The target is a DUF3617 family protein from Alphaproteobacteria, and the sequence shown may be just one domain of it. The binding site lies mostly on its beta strands.

Target sequence: MKRVTGRAGTVALITAAALIAGNLPAAAESPFANLAGTWSGQGKVRLEGGKSEAIRCKAYYTTSDGGSGLGMAIRCASAANKIEMRANLSYANGSVSGSWEERTYNAAGQVTGQASSSKLTLKIQGGGLDGNMSVRLGGASQSVSISTTGSTFQGLDLSLSRG

The starting design is a helical minibinder of 67 residues: SEREELRRFLESLRTAPAVRAEVRAIAERLGEDSFIARLFKNAPADEIRAIIRSDDFIDDYLEDLSQ

In silico complex, binder last:
């Protein structure tokens, strides 16, 4: 009775169906493949002293490692500033890890966090900076929110569309 | 002009049959640490083509060269 509980039957069932349906549901649930491509939009950067500036951004995303890797290149500009951010992320079982760099302020560091099919919730550390970043994907739209401490850069809110 | 020659080169990438060879040429021209060269290094060919064919890619690439 309890010997029949699950293992042999489960393995046989999975093997029989694996070619059609079941092998990669977790990988299909990360947002990396859905992020790939070109994005543009606008937002606001927050700076120390309560100052803020309107910005325009373009983002380019690619995948690697069969969809479990993400390359990010984000360029933003305002009247007075530019941001050139790059990152490489890896996804496994809901968890995200990777590295980031920003060329204008010569900062770099680590990324850790969580992902689902439409959301990234990330912690950003390095270069004297500590922050949180969220990415929310909604079809052909994407929002990005960043809040940081330890830098003149204090945060960023973006609304992006494909194209 | 040199800028127009570079633009013609980049426009040719939109239809290039061997995108991986063109990615190497991009890295040699811009340096291995440029945002475009690093982004394309390990990406699938179809994703690279989608980005190369986007409206703003060529202008962004030319701006990257000017830095």
């Amino acid at each position: 009775m309890k010997r029949v509980t699950g293992r042999a039957g489960t393995v046989a069932l999975i093997t029989a169906a694996a070619l059609i349906a079941g092998n990669l549901p977790a990988a299909a649930e990360s947002p990396f493949a859905n992020l790939a491509g070109t994005w543009s939009g606008q937002g606001k950067v927050r700076l120390e002293g309560g100052k803020s500036e309107a910005i325009r951004c373009k983002a380019y995303y690619t995948t690697s490692d069969g969809g479990s890797g993400l390359g990010m290149a984000i360029r933003c500009a305002s009247a007075a500033n530019k941001i050139e951010m790059r990152a490489n992320l890896s996804y496994a079982n809901g968890s995200v890890s990777g590295s980031w760099e920003e060329r204008t302020y010569n900062a770099a560091g680590q990324v850790t966090g969580q992902a689902s099919s439409s959301k990234l919730t990330l912690k950003i550390q390095g270069g004297g900076l500590d922050g949180n970043m969220s990415v929310r994907l909604g079809g052909a739209s994407q929002s990005v929110s960043i809040s940081t401490t330890g830098s003149t850069f204090q945060g960023l809110d973006l609304s992006l569309s494909r194209g | 002009s040199e800028r127009e020659e570079l633009r013609r080169f980049l426009e040719s990438l939109r239809t290039a049959p061997a995108v991986r060879a063109e990615v190497r040429a991009i890295a040699e021209r811009l340096g291995e640490d440029s945002f475009i060269a690093r982004l394309f290094k390990n990406a699938p060919a179809d994703e690279i083509r989608a980005i190369i064919r986007s409206d703003d890619f060529i202008d962004d690439y030319l701006e990257d060269l000017s830095q």

All structures and binding effects described here are computed predictions, not measurements.

On the target, Y60, T62, G71 and A73 offer a surface for packing, with A36, G37, T38 and T63 nearby. The site also carries the charged residues K58, R75, K82, E84, R86, E101 and R103. Each step mutates the binder, beginning from the best design so far, and is compared with that design.

Step 1 changes I to A at position 51, in helix 4, where the isoleucine rests against target G37 and Y60. The variant scores below the starting design, and its placement on the target becomes uncertain. Alanine is probably too short to cover the surface beside the tyrosine ring.

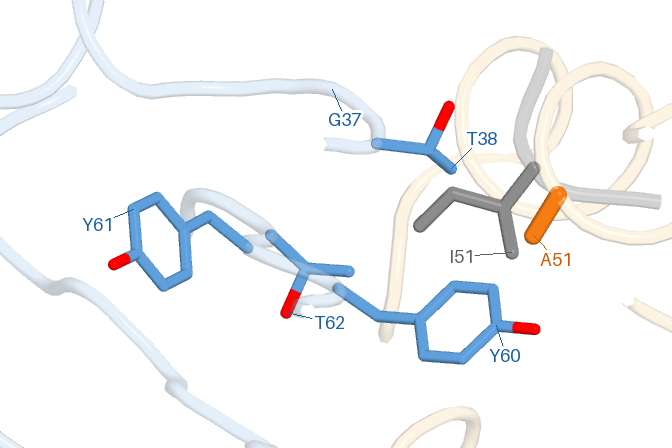
I to A at position 51 near target G37 and Y60, with the old side chain gray, the new one orange and target residues blue. Dashes in these pictures mark polar contacts in a single prediction; a bond that most other predictions lack is treated as absent in the text.

Step 2 combines F to Y at position 35, D to P at position 56 and E to D at position 63. Binder F35, in helix 3, lies against target Y60, A73, R75 and R86. In helix 5, D56 touches target K58, and E63 forms salt bridges with target R75 and K82. The modelled interaction gets much weaker, with no reliable pose. A buried hydroxyl, a proline in a helix or a shortened acid could each be responsible.

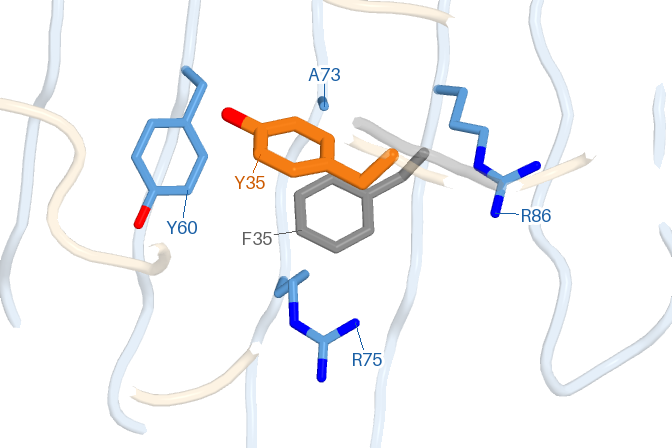
F to Y at position 35, overlaid on the earlier pose, with target Y60, A73, R75 and R86.

Step 3 again changes F to Y at position 35, now with F to L at position 57 and D to T at position 60. Binder F57 only grazes target Y60, while binder D60 hydrogen-bonds to that tyrosine and packs against it. This variant ranks far lower and cannot be placed with confidence. The tyrosine shared with step 2 is a suspect, but it is never tested alone.

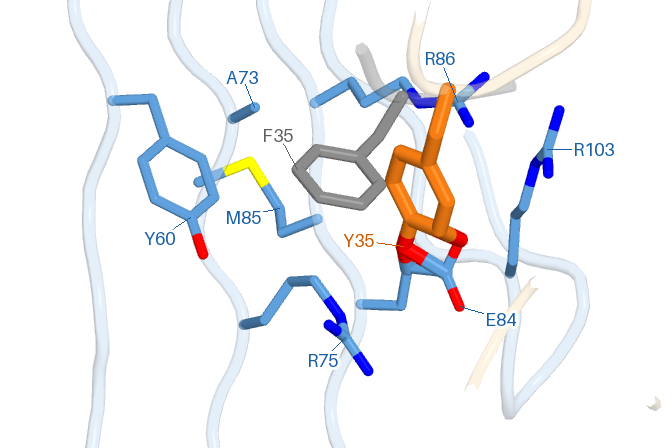
F to Y at position 35 among target Y60, A73, R75, E84 and R86.

In step 4 the mutation is A to Y at position 43, a loop residue that sits against target T62. The design is predicted to bind much worse, and no dependable pose emerges. There may be room here only for a small side chain.

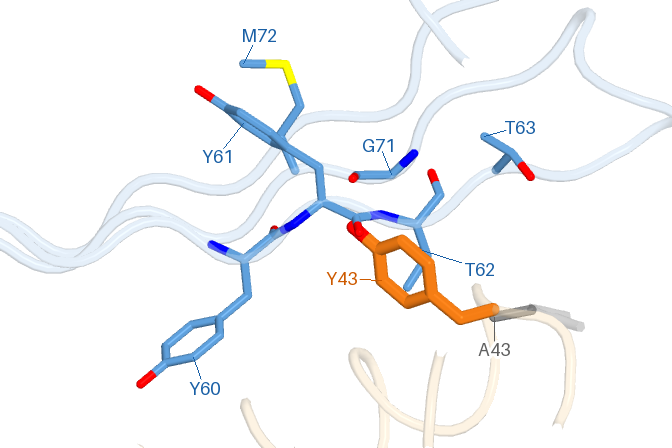
A to Y at position 43, overlaid on the earlier pose, near target T62 and T63.

Step 5 brings together A to L at position 43, E to T at position 47 and D to E at position 60. Binder A43 and D60 meet target T62 and Y60 respectively. E47, in helix 4, touches target A36, T62 and T63, and hydrogen-bonds to both the side chain and backbone of T63. The result scores far below the start, with an unresolved binding mode. Crowding at 43 would fit step 4, though threonine's short reach or the longer acid could matter as much.

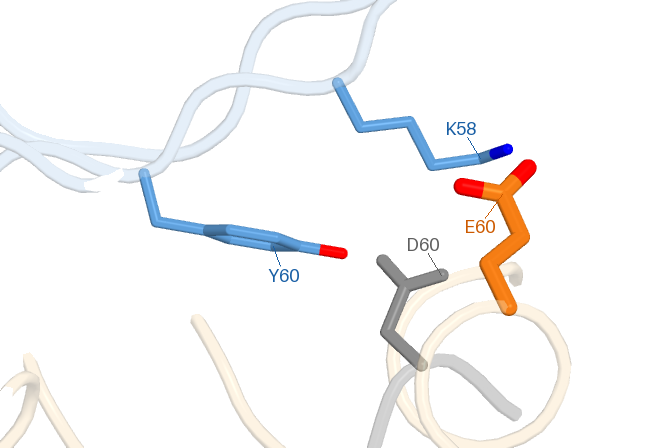
D to E at position 60, overlaid on the earlier pose, with target K58 and Y60.

Step 6 changes L to K at position 39, in helix 3. The leucine nestles among target Y60, Y61, T62, G71, M72 and A73, and its backbone hydrogen-bonds to T62. The modelled interaction weakens sharply, and the pose is no longer trustworthy. Burying a charge on this uncharged patch is the likely cost.

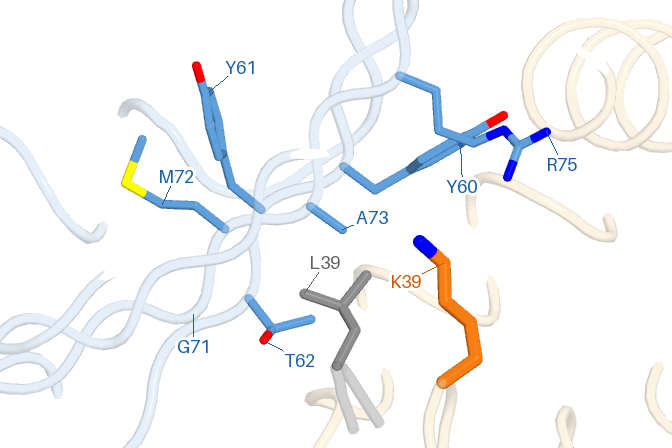
L to K at position 39, overlaid on the earlier pose, with target Y60, T62, G71 and A73.

Step 7 tries I to F at position 51, the residue against target G37 and Y60. It ranks lower than the start. The ring keeps those partners and reaches target T62, but binder L39 loses its backbone hydrogen bond to T62 and its contact with target G71, and binder F35 leaves target R86. The extra bulk seems to displace helix 3. Together with step 1, this suggests that the space suits a medium-sized side chain.

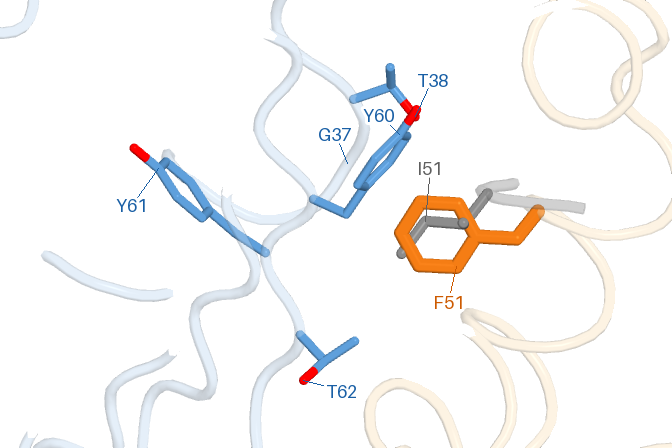
I to F at position 51 beside target G37, Y60 and T62.

Step 8 makes the mutations F to E at position 35, E to Y at position 47 and D to F at position 56. The old residues supply the ring against target Y60 and A73, the hydrogen bonds to target T63 and a contact with target K58. Predicted binding is far worse, with no convincing pose. Putting charge on a packing surface and rings at polar positions could both hurt, and the effects cannot be separated.

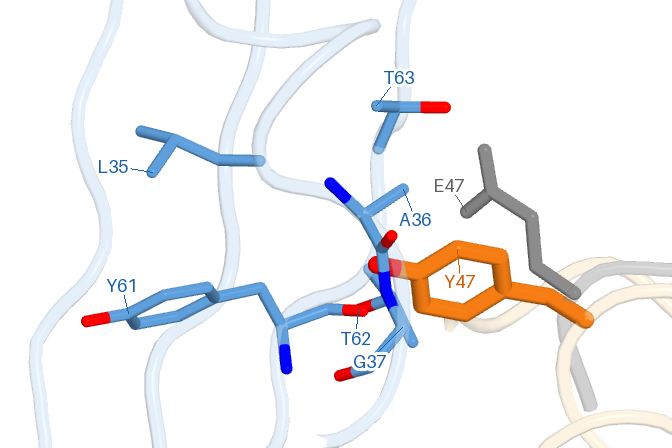
E to Y at position 47, overlaid on the earlier pose, near target A36, T62 and T63.

Step 9 changes I to F at position 36, a helix 3 residue with no consistent target contact. The modelled interaction gets stronger, and this variant becomes the best design so far. F36 packs against target Y60 and A73, while binder D64 gains a salt bridge to target R103. The ring probably reaches a hydrophobic surface that isoleucine could not.

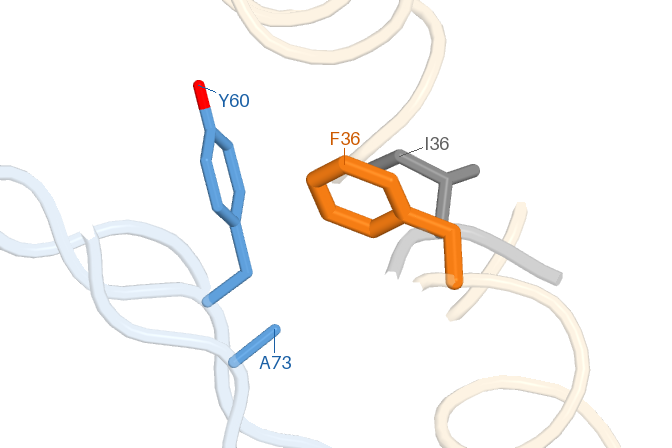
I to F at position 36 with target Y60 and A73.

Step 10 combines V to I at position 19, L to F at position 30 and E to Q at position 47. The first two sit in helix 2 without lasting target contacts, while E47 now touches target A36 and T63 and hydrogen-bonds to T63. The design scores above its parent, and all three mutations are carried forward. Q47 keeps the hydrogen bonds and the A36 contact, though it no longer packs on T63, and I19 and F30 stay off the target. The gain could come from the neutral amide or from better packing within the binder.

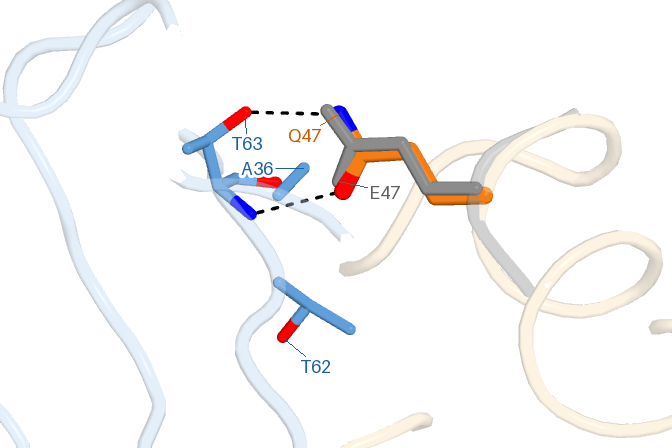
E to Q at position 47 with target A36, T62 and T63.

Step 11 changes Q to E at position 47, D to N at position 60 and E to L at position 63. Binder Q47 bonds to target T63, D60 now engages target R75 as well as Y60, and E63 pairs with target K82. The variant ranks far below the best design so far. Glutamate keeps the T63 bonds, but N60 and L63 hold no steady contact, and binder D64 loses target R103. New contacts from binder D33 and F35 do not compensate. Removing acids that face basic target residues is a plausible cause, although the reversal at 47 may contribute.

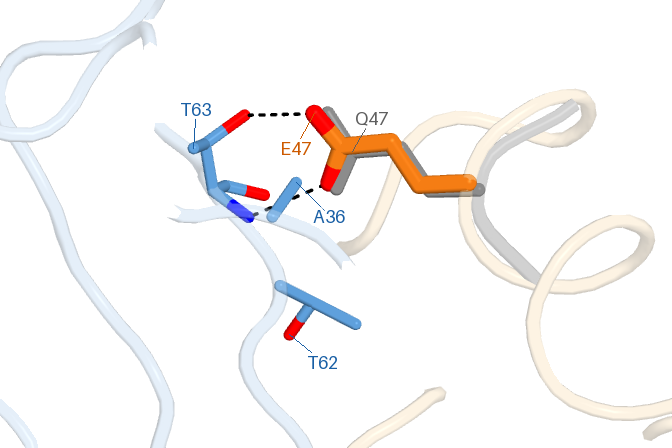
Q to E at position 47 beside target A36, T62 and T63.

Step 12 is S to T at position 54, a loop residue touching target T38. It is predicted to bind worse. Threonine adds a hydrogen bond to T38, and binder F35 gains contact with target Y60, but binder L39 slips off target G71. The branched side chain may shift the fit, so an extra hydrogen bond is no guarantee of improvement.

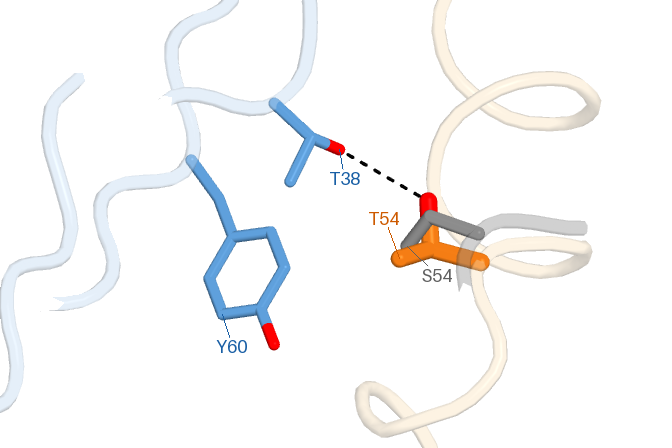
S to T at position 54 with target T38 and Y60.

Step 13 changes S to E at position 34, in the loop before helix 3, where serine just brushes target R103. The score falls far below that of the best design so far, and the pose is uncertain. An acid near an arginine looks attractive, so the contacts do not explain this result.

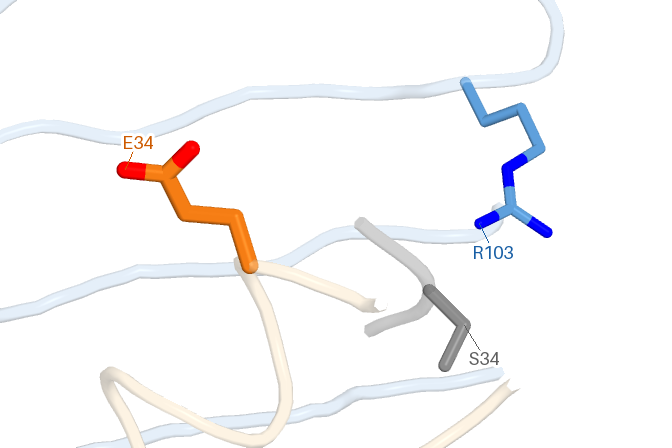
S to E at position 34, overlaid on the earlier pose, near target R103.

In step 14 the mutation is R to I at position 38, in helix 3. The arginine lies against target R86, despite their like charges, and forms a salt bridge with target E101. The modelled interaction gets weaker. Isoleucine keeps only the R86 packing, which suggests that the salt bridge is worth more than relief from the repulsion.

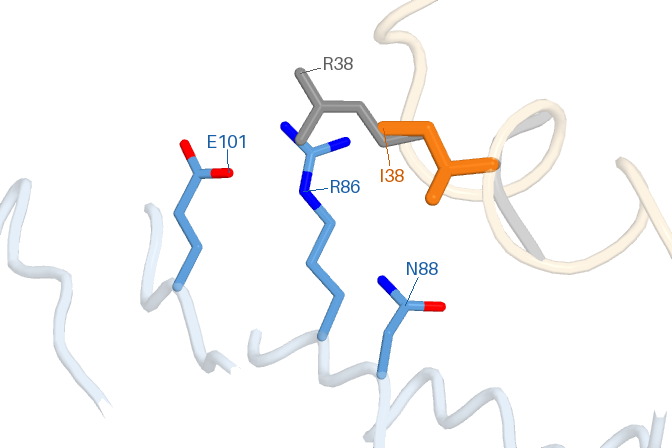
R to I at position 38 with target R86, N88 and E101.

Step 15 changes L to G at position 39, whose leucine covers the target patch around Y60, T62 and G71. This design ranks lower. Glycine makes only glancing contact with target T62, R86 and N88. Binder F40 moves onto target Y60 and A73, while binder I51 loses target G37 and binder D60 stops packing on Y60. The interface appears to rearrange around the gap without making up for the leucine.

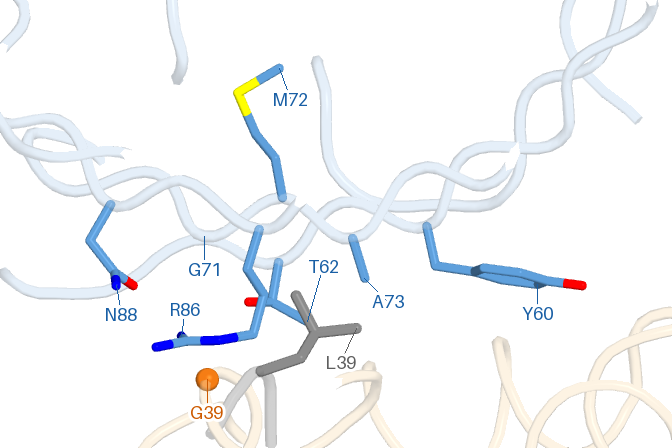
L to G at position 39 with target Y60, T62, G71 and A73.

Step 16 tries Q to R at position 47, which touches target A36 and hydrogen-bonds to target T63. The variant is predicted to bind much worse and finds no well-defined pose. Glutamine and glutamate can both accept hydrogen bonds here, whereas the longer arginine side chain essentially only donates them, a likely mismatch.

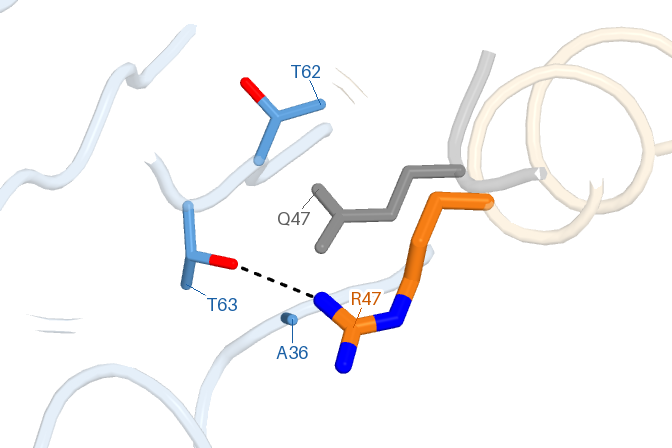
Q to R at position 47, overlaid on the earlier pose, with target A36, T62 and T63.

Step 17 alters loop residues: G to D at position 31, S to G at position 34 and P to S at position 44. Binder G31 has no regular partner, while S34 and P44 lightly touch target R103 and T63 respectively. The design scores far below its parent, with no reliable placement. Such faint contacts explain little, but changes involving glycine and proline may reshape the loops that position the helices.

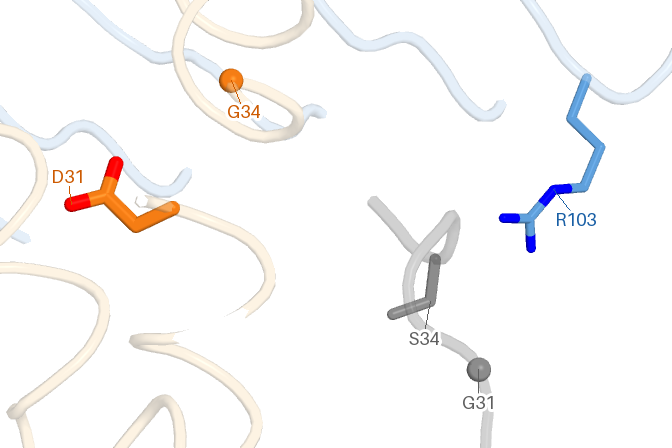
S to G at position 34 and G to D at position 31, overlaid on the earlier pose, with target R103.

Step 18 changes E to R at position 11, in helix 1, which has no steady contact with the target. The modelled interaction gets much stronger, making this the best design so far. R11 also stays off the target. Elsewhere, binder D33 gains a salt bridge to target R86 while nearing the like-charged target E101, and binder F35 packs on target Y60. Binder D56 loses a salt bridge to target K58, and binder D60 loses packing on target Y60 and R75. These shifts do not clearly explain the gain, which may arise indirectly through the binder's fold or charge balance.

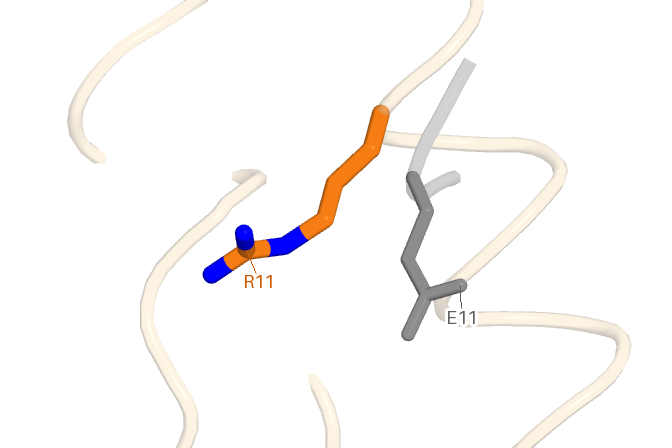
E to R at position 11, with the old binder overlaid on the new pose and no target residue close enough to draw.

Step 19 changes F to E at position 36, where the ring rests on target Y60. The variant ranks lower and is set aside. Glutamate finds no lasting partner, binder R38 loses a hydrogen bond to target N88, and binder L39 loses target G71, although binder D56 and D60 gain contacts with target Y60 and R75 respectively. Like step 9, this points to the value of an aromatic ring here.

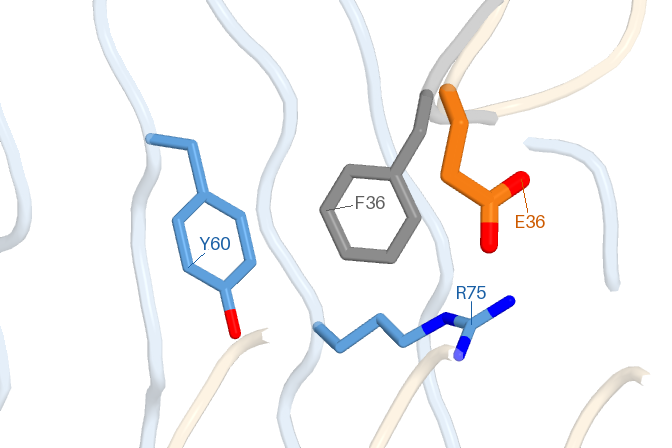
F to E at position 36 with target Y60 and R75.

The best design overall comes from step 18. It carries R11, I19, F30, F36 and Q47, ranks far higher than the start and has a confidently predicted interface.

Final sequence: SEREELRRFLRSLRTAPAIRAEVRAIAERFGEDSFFARLFKNAPADQIRAIIRSDDFIDDYLEDLSQ

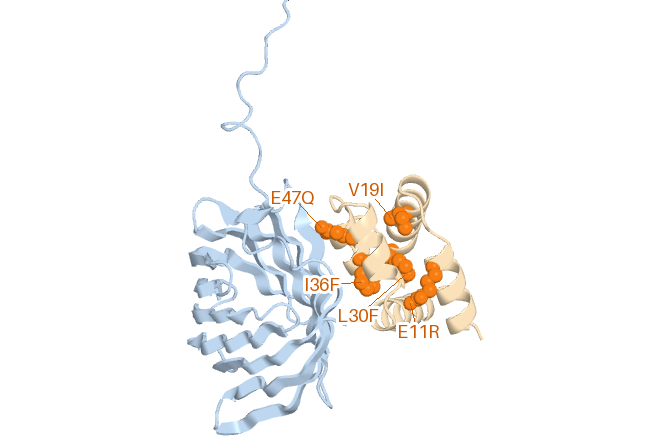
The whole final complex, with the target pale blue, the binder pale orange and side chains that differ from the start as orange spheres.

For this target, the predictions favor hydrophobic cover over Y60 and the neighboring G37, T62, G71 and A73. On the binder, that means leucine at 39, phenylalanine at 36, a medium-sized isoleucine at 51 and a small residue at 43. Phenylalanine at 35 also packs here, though its replacements are tested only in combinations.

Around that core, the predictions favor glutamine or glutamate at 47 to bond with target T63, arginine at 38 to pair with target E101, and serine at 34 and 54. Binder acids D33, D60, E63 and D64 pair with target R86, K58, K82 and R75 respectively, and look worth keeping, although none is tested alone. Arginine at 11 is favored despite lying outside the interface. The changes to avoid are charge at 39, an acid at 34 or 36, glycine at 39, a bulky side chain at 43, arginine at 47, and a much smaller or larger residue at 51.